# Designing a minibinder for a DUF1249 domain-containing protein

The target is a DUF1249 domain-containing protein from Pseudomonadota.

Target sequence: MYGSETATLIRQQPRNLPALLTMYEGNFLRLMRVIPELDRLDGTVVSRVAGALDLYLSVEERFRYTTTIFLTYHFETEHGLVAEPNARIRVYHDARAVEVLSHCRRRLSHIRGSWRRRHVQELDRRWEPNRFLQKWLGFCRRQGHMFLHCTATPVSSHLPSDRGGSI

Starting binder sequence: MKKKFSKDARYIIDDVDAFFEFIFFGGDNDEVYIHLLKRMRNLLKKNPSVFKDFEKDFRELAERGTNPEVSEMADEILEEFDEALKEKE

Co-folded model of the target and the binder:
């Protein structure tokens, strides 16, 4: 009995090349909000926010026009740390765009059968990982994650101690 | 207790949407997925009308999941919120 309201907020995004390029550019901006000093980072750094999962960043390659990073959570379980979700991301500095090179592959078959079908178009293959990155970076910022000065600098105001903030 | 409509729903929608992306594109760890489902359930309790926007996603987990525990919890959430919303209509 939930009717048509269910469909209005969750609907298929239009998928075409211009929209994909827009997503790459949007993700660059989202990434820079999480990693504003990417050009100064080396190795592996962590962002820690009280009440949120730790976010780990590794700079894997740095070239004149591109940088490749690996971004992952370390999720604590009863059986130890689990490194997921994760993504390997290439940053194109001149184009101000990013794309996902690889990511968690859980979506292979059994939850979303469309990935297993031989009719998956090349545009969809590029779309889905970058849509995942879009949602993930948004969530990271809502949690307060930021890689500033090579480590997360927790300030007391990072926790929403008052209403008005949205998390 | 109070009937909360979608005025404060945006952050709940955004977080639940992200959690489904983590489940559908995340790794292969049932404990992570169960944790995410518990967090979704708690968020949806704050504004049950948001459940309508994600019913298809829960149904897909329940019907097509390869992890019985994850599918079973998705079913429990479906039953919990279908009953709650049906009683209000």
């Amino acid at each position: 009995m939930y009717g048509s309201e269910t469909a209005t907020l969750i609907r298929q995004q239009p998928r075409n090349l211009p929209a994909l390029l827009t997503m790459y550019e949007g993700n660059f901006l989202r990434l820079m909000r999480v990693i504003p000093e990417l050009d100064r980072l080396d190795g592996t750094v962590v962002s820690r926010v009280a009440g949120a999962l730790d976010l780990y960043l590794s700079v894997e390659e740095r070239f004149r026009y591109t940088t490749t990073i690996f971004l992952t959570y370390h999720f604590e379980t009863e059986h130890g740390l689990v490194a997921e979700p994760n993504a390997r991301i290439r940053v194109y500095h001149d184009a101000r765009a990013v794309e996902v090179l690889s990511h968690c592959r859980r979506r292979l078959s059994h939850i979303r059968g469309s990935w297993r079908r031989r009719h998956v178009q090349e545009l969809d293959r590029r779309w889905e990982p970058n849509r995942f990155l879009q949602k993930w970076l948004g969530f990271c910022r809502r949690q307060g994650h930021m890689f500033l000065h090579c480590t997360a600098t927790p300030v007391s105001s990072h926790l929403p101690s008052d209403r008005g903030g949205s998390i | 207790m109070k009937k909360k409509f979608s005025k404060d729903a945006r952050y709940i929608i955004d977080d639940v949407d992200a959690f489904f992306e983590f489940i559908f594109f995340g790794g292969d760890n049932d404990e992570v997925y169960i944790h995410l489902l518990k967090r979704m359930r708690n968020l949806l309790k704050k504004n049950p009308s948001v459940f309508k926007d994600f019913e298809k996603d829960f149904r897909e987990l329940a019907e097509r999941g390869t992890n019985p525990e994850v599918s079973e919890m998705a079913d429990e959430i479906l039953e919990e919120f279908d009953e709650a919303l049906k009683e209000k209509e």

All structures and binding outcomes described here are computational estimates, and none has been measured.

## Helix 3 and the target loop around Arg112

The first design puts methionine in place of the binder's Asp53 and tyrosine in place of Glu60. Its predicted affinity is about the same as that of the starting design, which is kept. Met53 gains a contact with the target's Gly3, while Tyr60 gives up a salt bridge to Arg112 and only grazes Leu108, Ile111 and Arg112. The binder also shifts, its Glu21 pairing with the target's Arg131, so gains and losses may cancel.

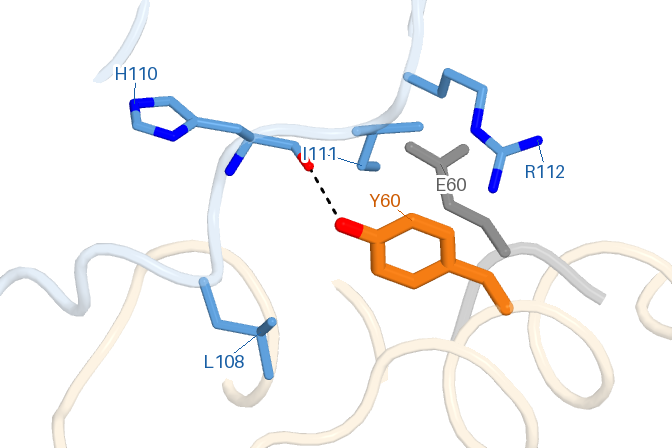
Tyrosine (orange) in place of the binder's Glu60 (gray), with target residues Leu108, His110, Ile111 and Arg112 in blue. The close-ups each come from a single predicted structure, whose polar contacts are dashed; the text counts only contacts that most of the models share.

## Aromatic and acidic side chains of helices 1 and 2

With tyrosine in place of the binder's Phe22 and histidine in place of Phe25, the modelled complex is far less stable. In the starting design, Phe22 lies against the target's Tyr73, Pro85, Phe132, Trp136 and Phe139, and Phe25 against His103 and Glu128. The variant cannot be placed reliably, but burying more polar rings, especially in the hydrophobic patch around Phe22, is plausibly costly.

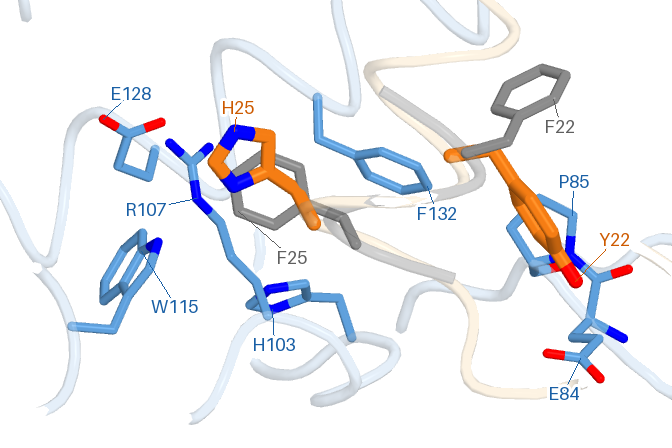
Tyrosine in place of Phe22 and histidine in place of Phe25, laid onto the earlier design's pose, with target residues including Pro85, His103, Glu128 and Phe132.

Modelling suggests that, with glutamate in place of Asp17 and histidine in place of Glu31, the binder loses much of its affinity. Asp17 forms a salt bridge with the target's Lys135, and Glu31 rests on Thr77, close to the like charge of Glu78. Keeping the first charge and removing the second looks harmless, yet no dependable arrangement emerges, and the contacts do not explain why.

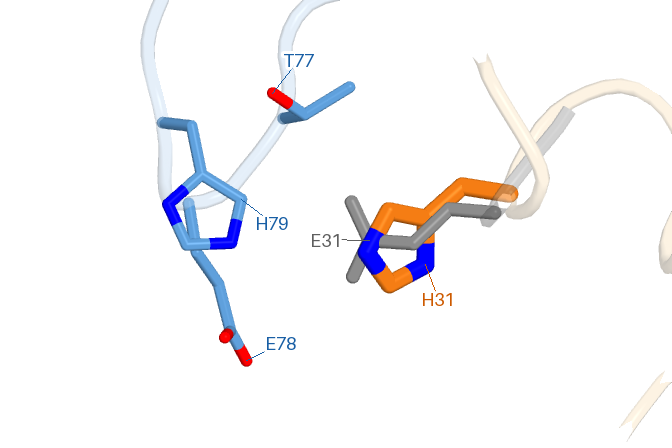
Histidine in place of Glu31, with the target's Thr77, Glu78 and His79.

A binder with glutamate in place of Asp15 and alanine in place of Thr66 is expected to bind far less avidly than the best design so far. Asp15, on helix 1, touches the target's Phe139 and pairs with Arg142, while Thr66, in a loop, meets His110. The variant's position is uncertain; a longer acid may misalign the salt bridge, or alanine may offer too little surface.

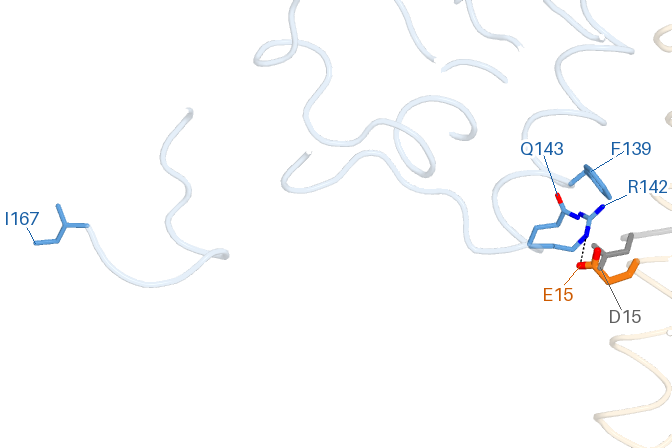
Glutamate in place of Asp15, with the target's Phe139, Arg142, Gln143 and Ile167.

The next design has isoleucine in place of the binder's Glu31 and histidine in place of Phe54, and its predicted affinity is much lower. It finds no convincing fit, although isoleucine removes the like charge beside the target's Glu78. Phe54, on helix 3, has no lasting target contact at this stage, so any harm there may come through the binder's own fold.

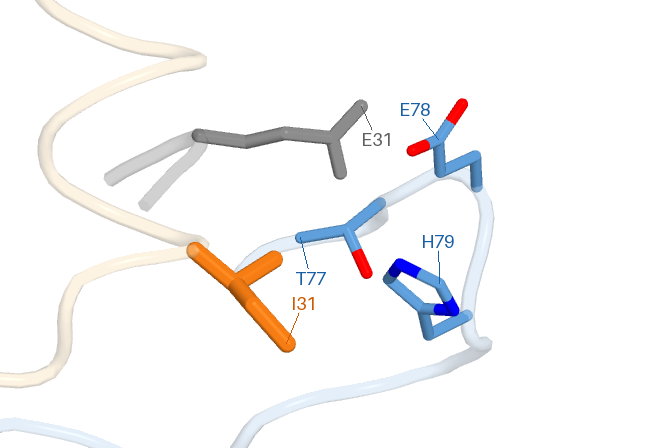
Isoleucine in place of Glu31, with the target's Thr77, Glu78 and His79.

With leucine in place of the binder's Phe25 and lysine in place of Glu55, the computed complex is far less stable. Its geometry remains unresolved. Because Glu55 makes no regular contact with the target, the loss of the flat ring against His103 and Glu128 is the more obvious suspect, though the edits are not tested separately.

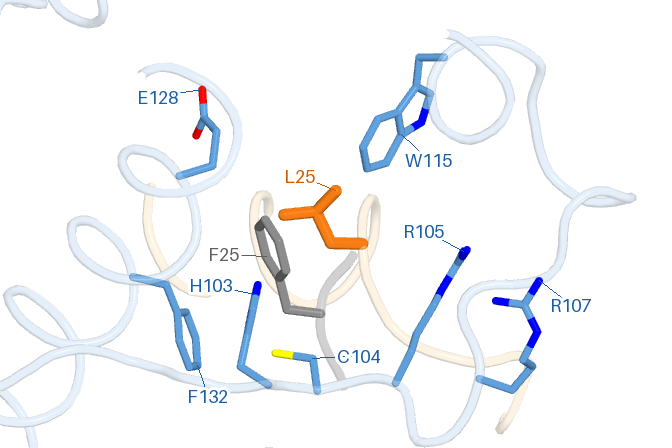
Leucine in place of Phe25, with target residues including His103, Trp115, Glu128 and Phe132.

## Helix 1 opposite the target's Phe132 and Phe139

Given leucine in place of Ala18 and tryptophan in place of Glu55, the binder is predicted to lose affinity. Ala18 only brushes the target's Lys135 and Phe139, which suggests room for a larger side chain, but the variant settles into no trustworthy orientation. Leucine may have the wrong shape, or the tryptophan may disturb helix 3.

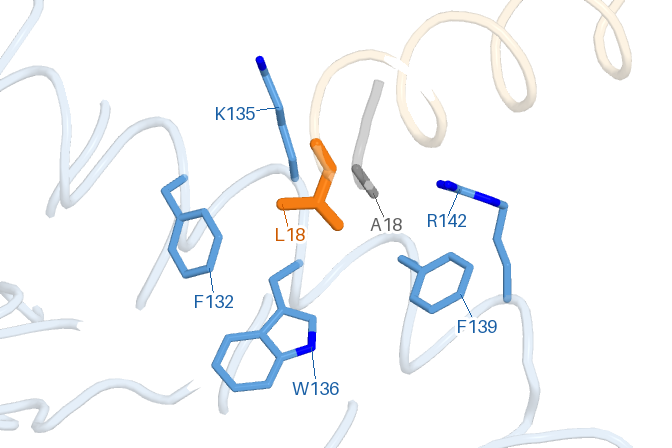
Leucine in place of Ala18, with target residues including Phe132, Lys135, Trp136 and Phe139.

The variant with isoleucine in place of the binder's Phe22 and lysine in place of Glu31 is predicted to bind less avidly than the best design so far, which is still the starting one. Its contacts cannot be read with confidence. Branched isoleucine probably covers the target's aromatic patch less well than phenylalanine, and a positive charge near the target's Glu78 brings no evident rescue.

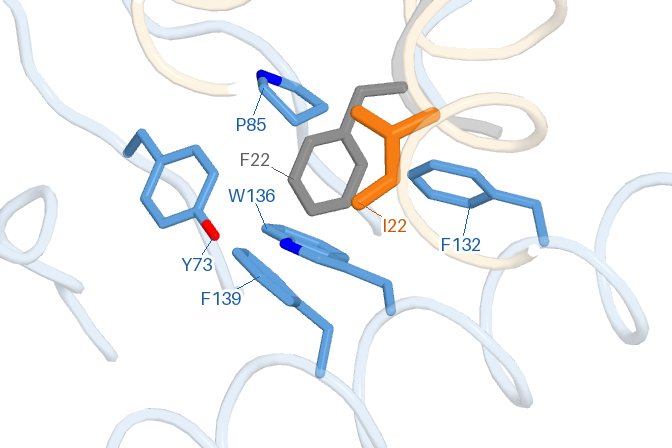
Isoleucine in place of Phe22, with the target's Tyr73, Pro85, Phe132, Trp136 and Phe139.

With phenylalanine in place of the binder's Ala18 and glutamate in place of Asp57, predicted affinity is much higher, and both edits are carried forward. Where alanine hardly reached the target, Phe18 nestles against Phe132, Lys135, Trp136 and Phe139. Glu57 forms a salt bridge with the target's Arg11, a contact that the shorter aspartate lacked.

The binder also moves, and its Phe22 leaves the target's Phe132 and Trp136 for Phe75 and Glu84. A broad ring at position 18 seems to suit this aromatic surface in a way that leucine may not, although the new salt bridge could share the credit.

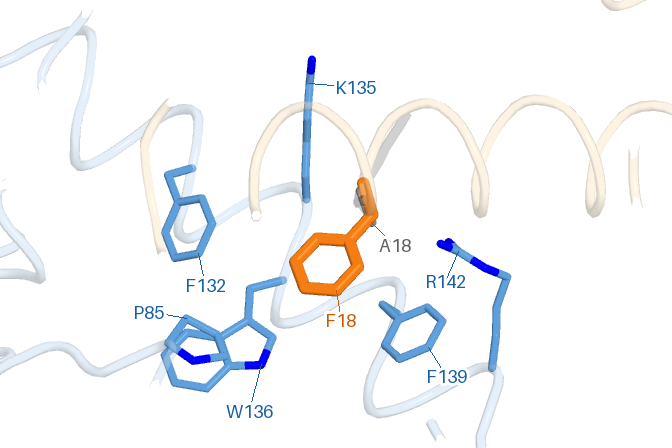
Phenylalanine in place of Ala18, with target residues including Phe132, Lys135, Trp136 and Phe139.

Valine in place of the binder's Phe25 and threonine in place of Leu36 make the modelled complex less stable than that of the best design so far. Phe25, now against the target's Leu108 and Glu128, gives way to a valine that meets Phe132 instead. On helix 2, Thr36 loses leucine's contact with the target's Ile167. Both edits reduce hydrophobic surface, which may account for the decline.

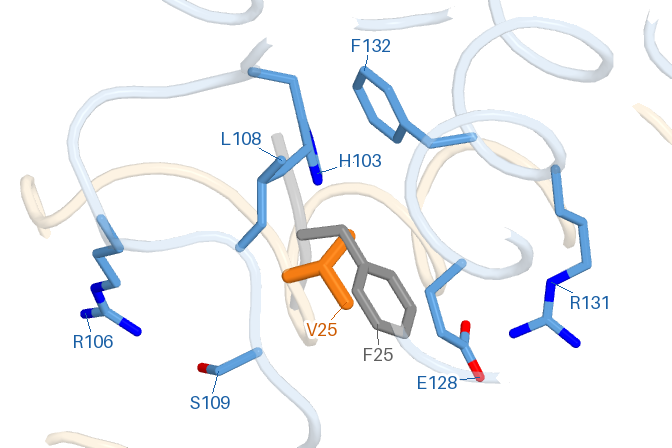
Valine in place of Phe25, with target residues including Leu108, Glu128 and Phe132.

Modelling suggests that tyrosine in place of Arg10, together with leucine in place of Glu21, costs the binder much of its affinity. Neither residue at position 10 holds a contact with the target. Leu21 still touches the target's Phe132 and Lys135 and adds Arg131, but it cannot keep glutamate's salt bridge to Lys135. That loss is a likely cause, even though the binder's Asp14 now pairs with the lysine.

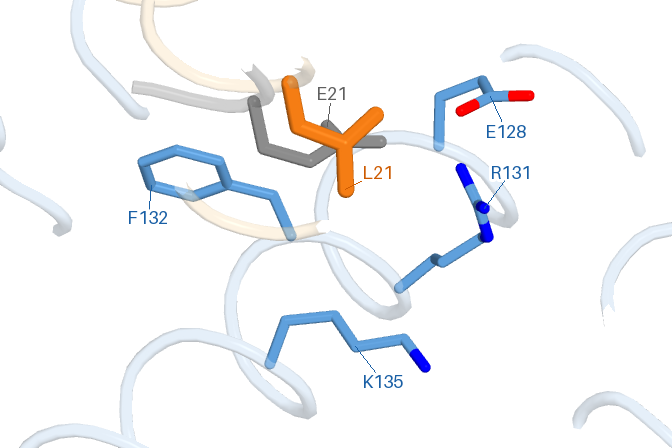
Leucine in place of Glu21, with the target's Glu128, Arg131, Phe132 and Lys135.

## The length of helix 1 and its neighbours

A binder with tryptophan in place of Asp14 and threonine in place of Phe54 is expected to bind about as well as the best design so far, and is not retained. Trp14 stays against the target's Arg142 but loses the backbone hydrogen bond made there, while position 54 remains out of steady contact. A new backbone hydrogen bond from the binder's Gly27 to the target's Glu84 may compensate.

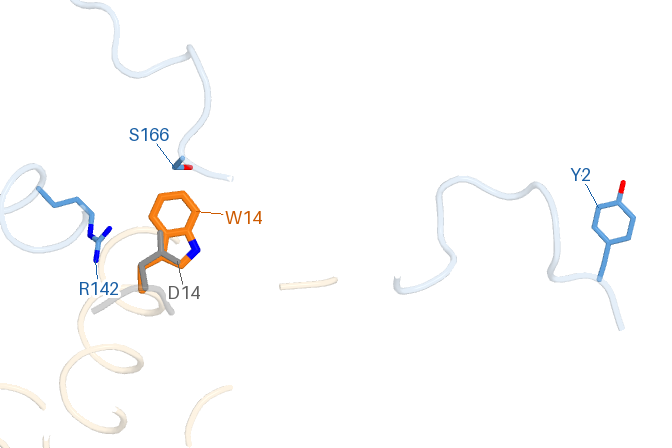
Tryptophan in place of Asp14, with the target's Tyr2, Arg142 and Ser166.

With tryptophan in place of the binder's Phe19 and glutamate in place of Arg39, predicted affinity is lower. Trp19 keeps the target's Phe139 and exchanges Ile167 for Leu53 and Tyr73, while Glu39 loses arginine's faint contact with Ser166 and Ile167. The larger ring may displace helix 1, since the binder's Asp14 loses its hydrogen bond to Arg142 and its Phe22 parts from Phe75.

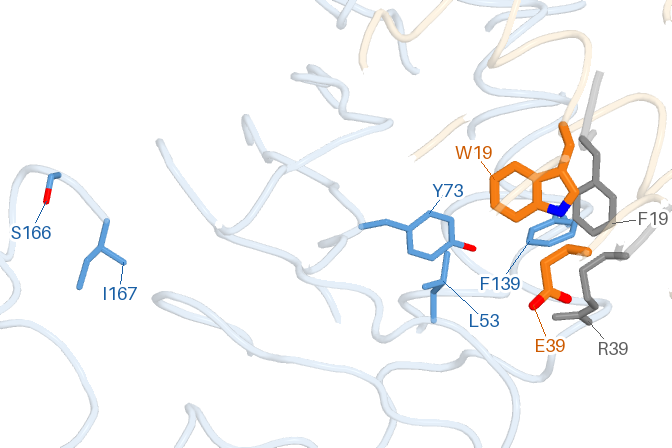
Tryptophan in place of Phe19 and glutamate in place of Arg39, with the target's Leu53, Tyr73, Phe139, Ser166 and Ile167.

Arginine in place of the binder's Phe22 and glutamine in place of Gly27 leave the computed complex far less stable. Arg22 forms a salt bridge with the target's Glu84 and stays near Pro85, but loses Phe75. Gln27 touches Cys104 instead of making glycine's backbone hydrogen bond to Arg106. The new charge pair apparently cannot offset the loss of a hydrophobic ring, a flexible loop residue, or both.

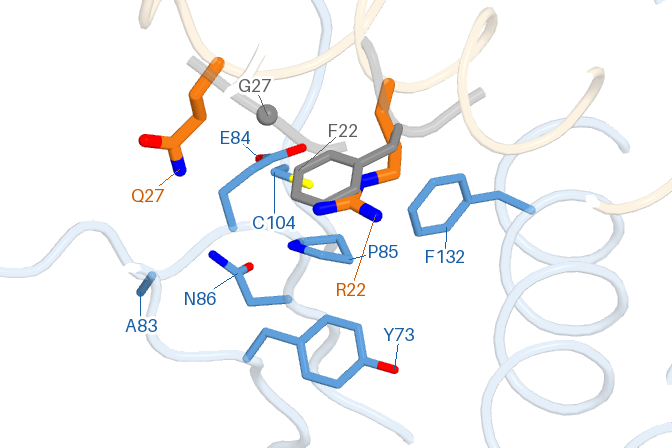
Arginine in place of Phe22 and glutamine in place of Gly27, with target residues including Glu84, Pro85 and Cys104.

With phenylalanine in place of Glu21 and glutamine in place of Asp53, the binder is predicted to lose a great deal of affinity. Like leucine, Phe21 lies against the target's Phe132 and Lys135 without the salt bridge, again suggesting that charge matters here. Gln53 also gives up aspartate's contact with the target's Gly3 and its hydrogen bond to the backbone of Ser4.

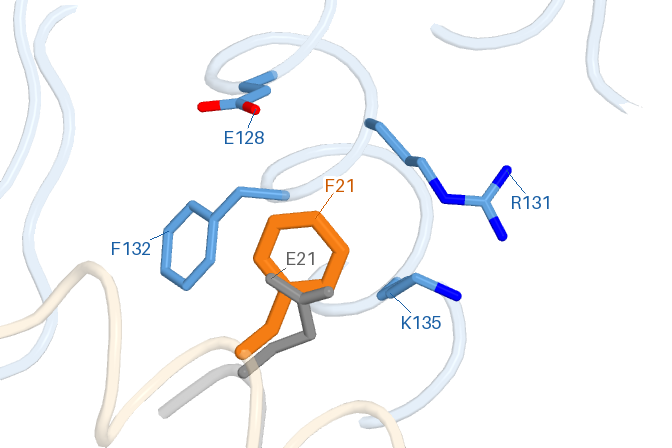
Phenylalanine in place of Glu21, with the target's Glu128, Arg131, Phe132 and Lys135.

The variant with tyrosine in place of the binder's Asp14 and methionine in place of Arg39 is predicted to bind more avidly than the best design so far, and both edits are kept. Tyr14 lies against the target's Arg142 and also reaches Ile10, which tryptophan did not. As the binder shifts, its Ile13 and Asp17 meet Ile10 too, and its Phe24 meets Ile111. Met39 has no persistent target contact, so the added burial around Ile10 is the likelier explanation.

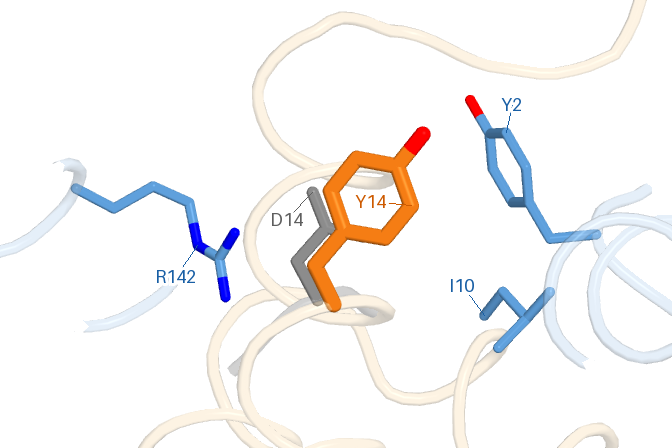
Tyrosine in place of Asp14, with the target's Tyr2, Ile10 and Arg142.

With aspartate in place of the binder's Tyr11 and phenylalanine in place of Gly26, predicted affinity is higher than that of the best design so far, and both edits are adopted. Asp11 keeps tyrosine's contact with the target's Arg142, bringing an opposite charge nearby. Gly26 only skimmed Pro85, Cys104 and Phe132, whereas Phe26 fits against His103, Glu128, Pro129 and Phe132. Filling this space probably helps, although neither edit is isolated.

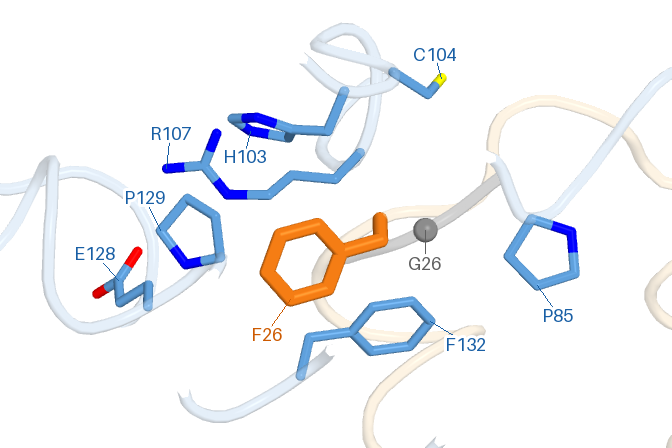
Phenylalanine in place of Gly26, with target residues including His103, Glu128, Pro129 and Phe132.

## What the target wants from a binder

This last design is the best overall, with a confidently modelled interface and far stronger predicted binding than the starting design. Its retained edits are Asp11, Tyr14, Phe18, Phe26, Met39 and Glu57.

Final binder sequence: MKKKFSKDARDIIYDVDFFFEFIFFFGDNDEVYIHLLKMMRNLLKKNPSVFKDFEKEFRELAERGTNPEVSEMADEILEEFDEALKEKE

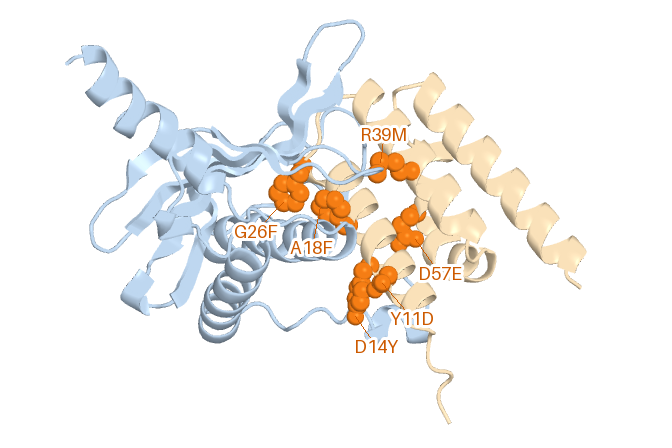
The final complex, with the target in pale blue, the binder in pale orange and the side chains that differ from the start as orange spheres.

The predictions favor a row of phenylalanines along helix 1. The binder's Phe18, Phe19, Phe22 and Phe26 cover the target surface formed by Pro85, Pro129, Phe132, Trp136 and Phe139, while Phe25 meets Trp115. Tyrosine at position 14 extends this face to the target's Leu9, Ile10 and Arg142.

Acidic side chains are favored beside the rings, with the binder's Asp15 paired to Arg142, and Asp17 and Glu21 to Lys135. At the edges, the binder's Glu31 lies by the target's Thr77 and Glu78, and Asp53 and Glu57 meet its N-terminal segment, where Glu57 ends up against Tyr2 rather than Arg11.

Because the edits come in pairs, the cautions are inferences. The predictions argue against smaller or more polar residues at binder positions 22 and 25, tryptophan at 19, hydrophobic replacements for Glu21, and assuming that a longer acid or the removal of a like charge is harmless. They favor filling the gaps at positions 18 and 26 with aromatic rings while preserving the salt bridges alongside them.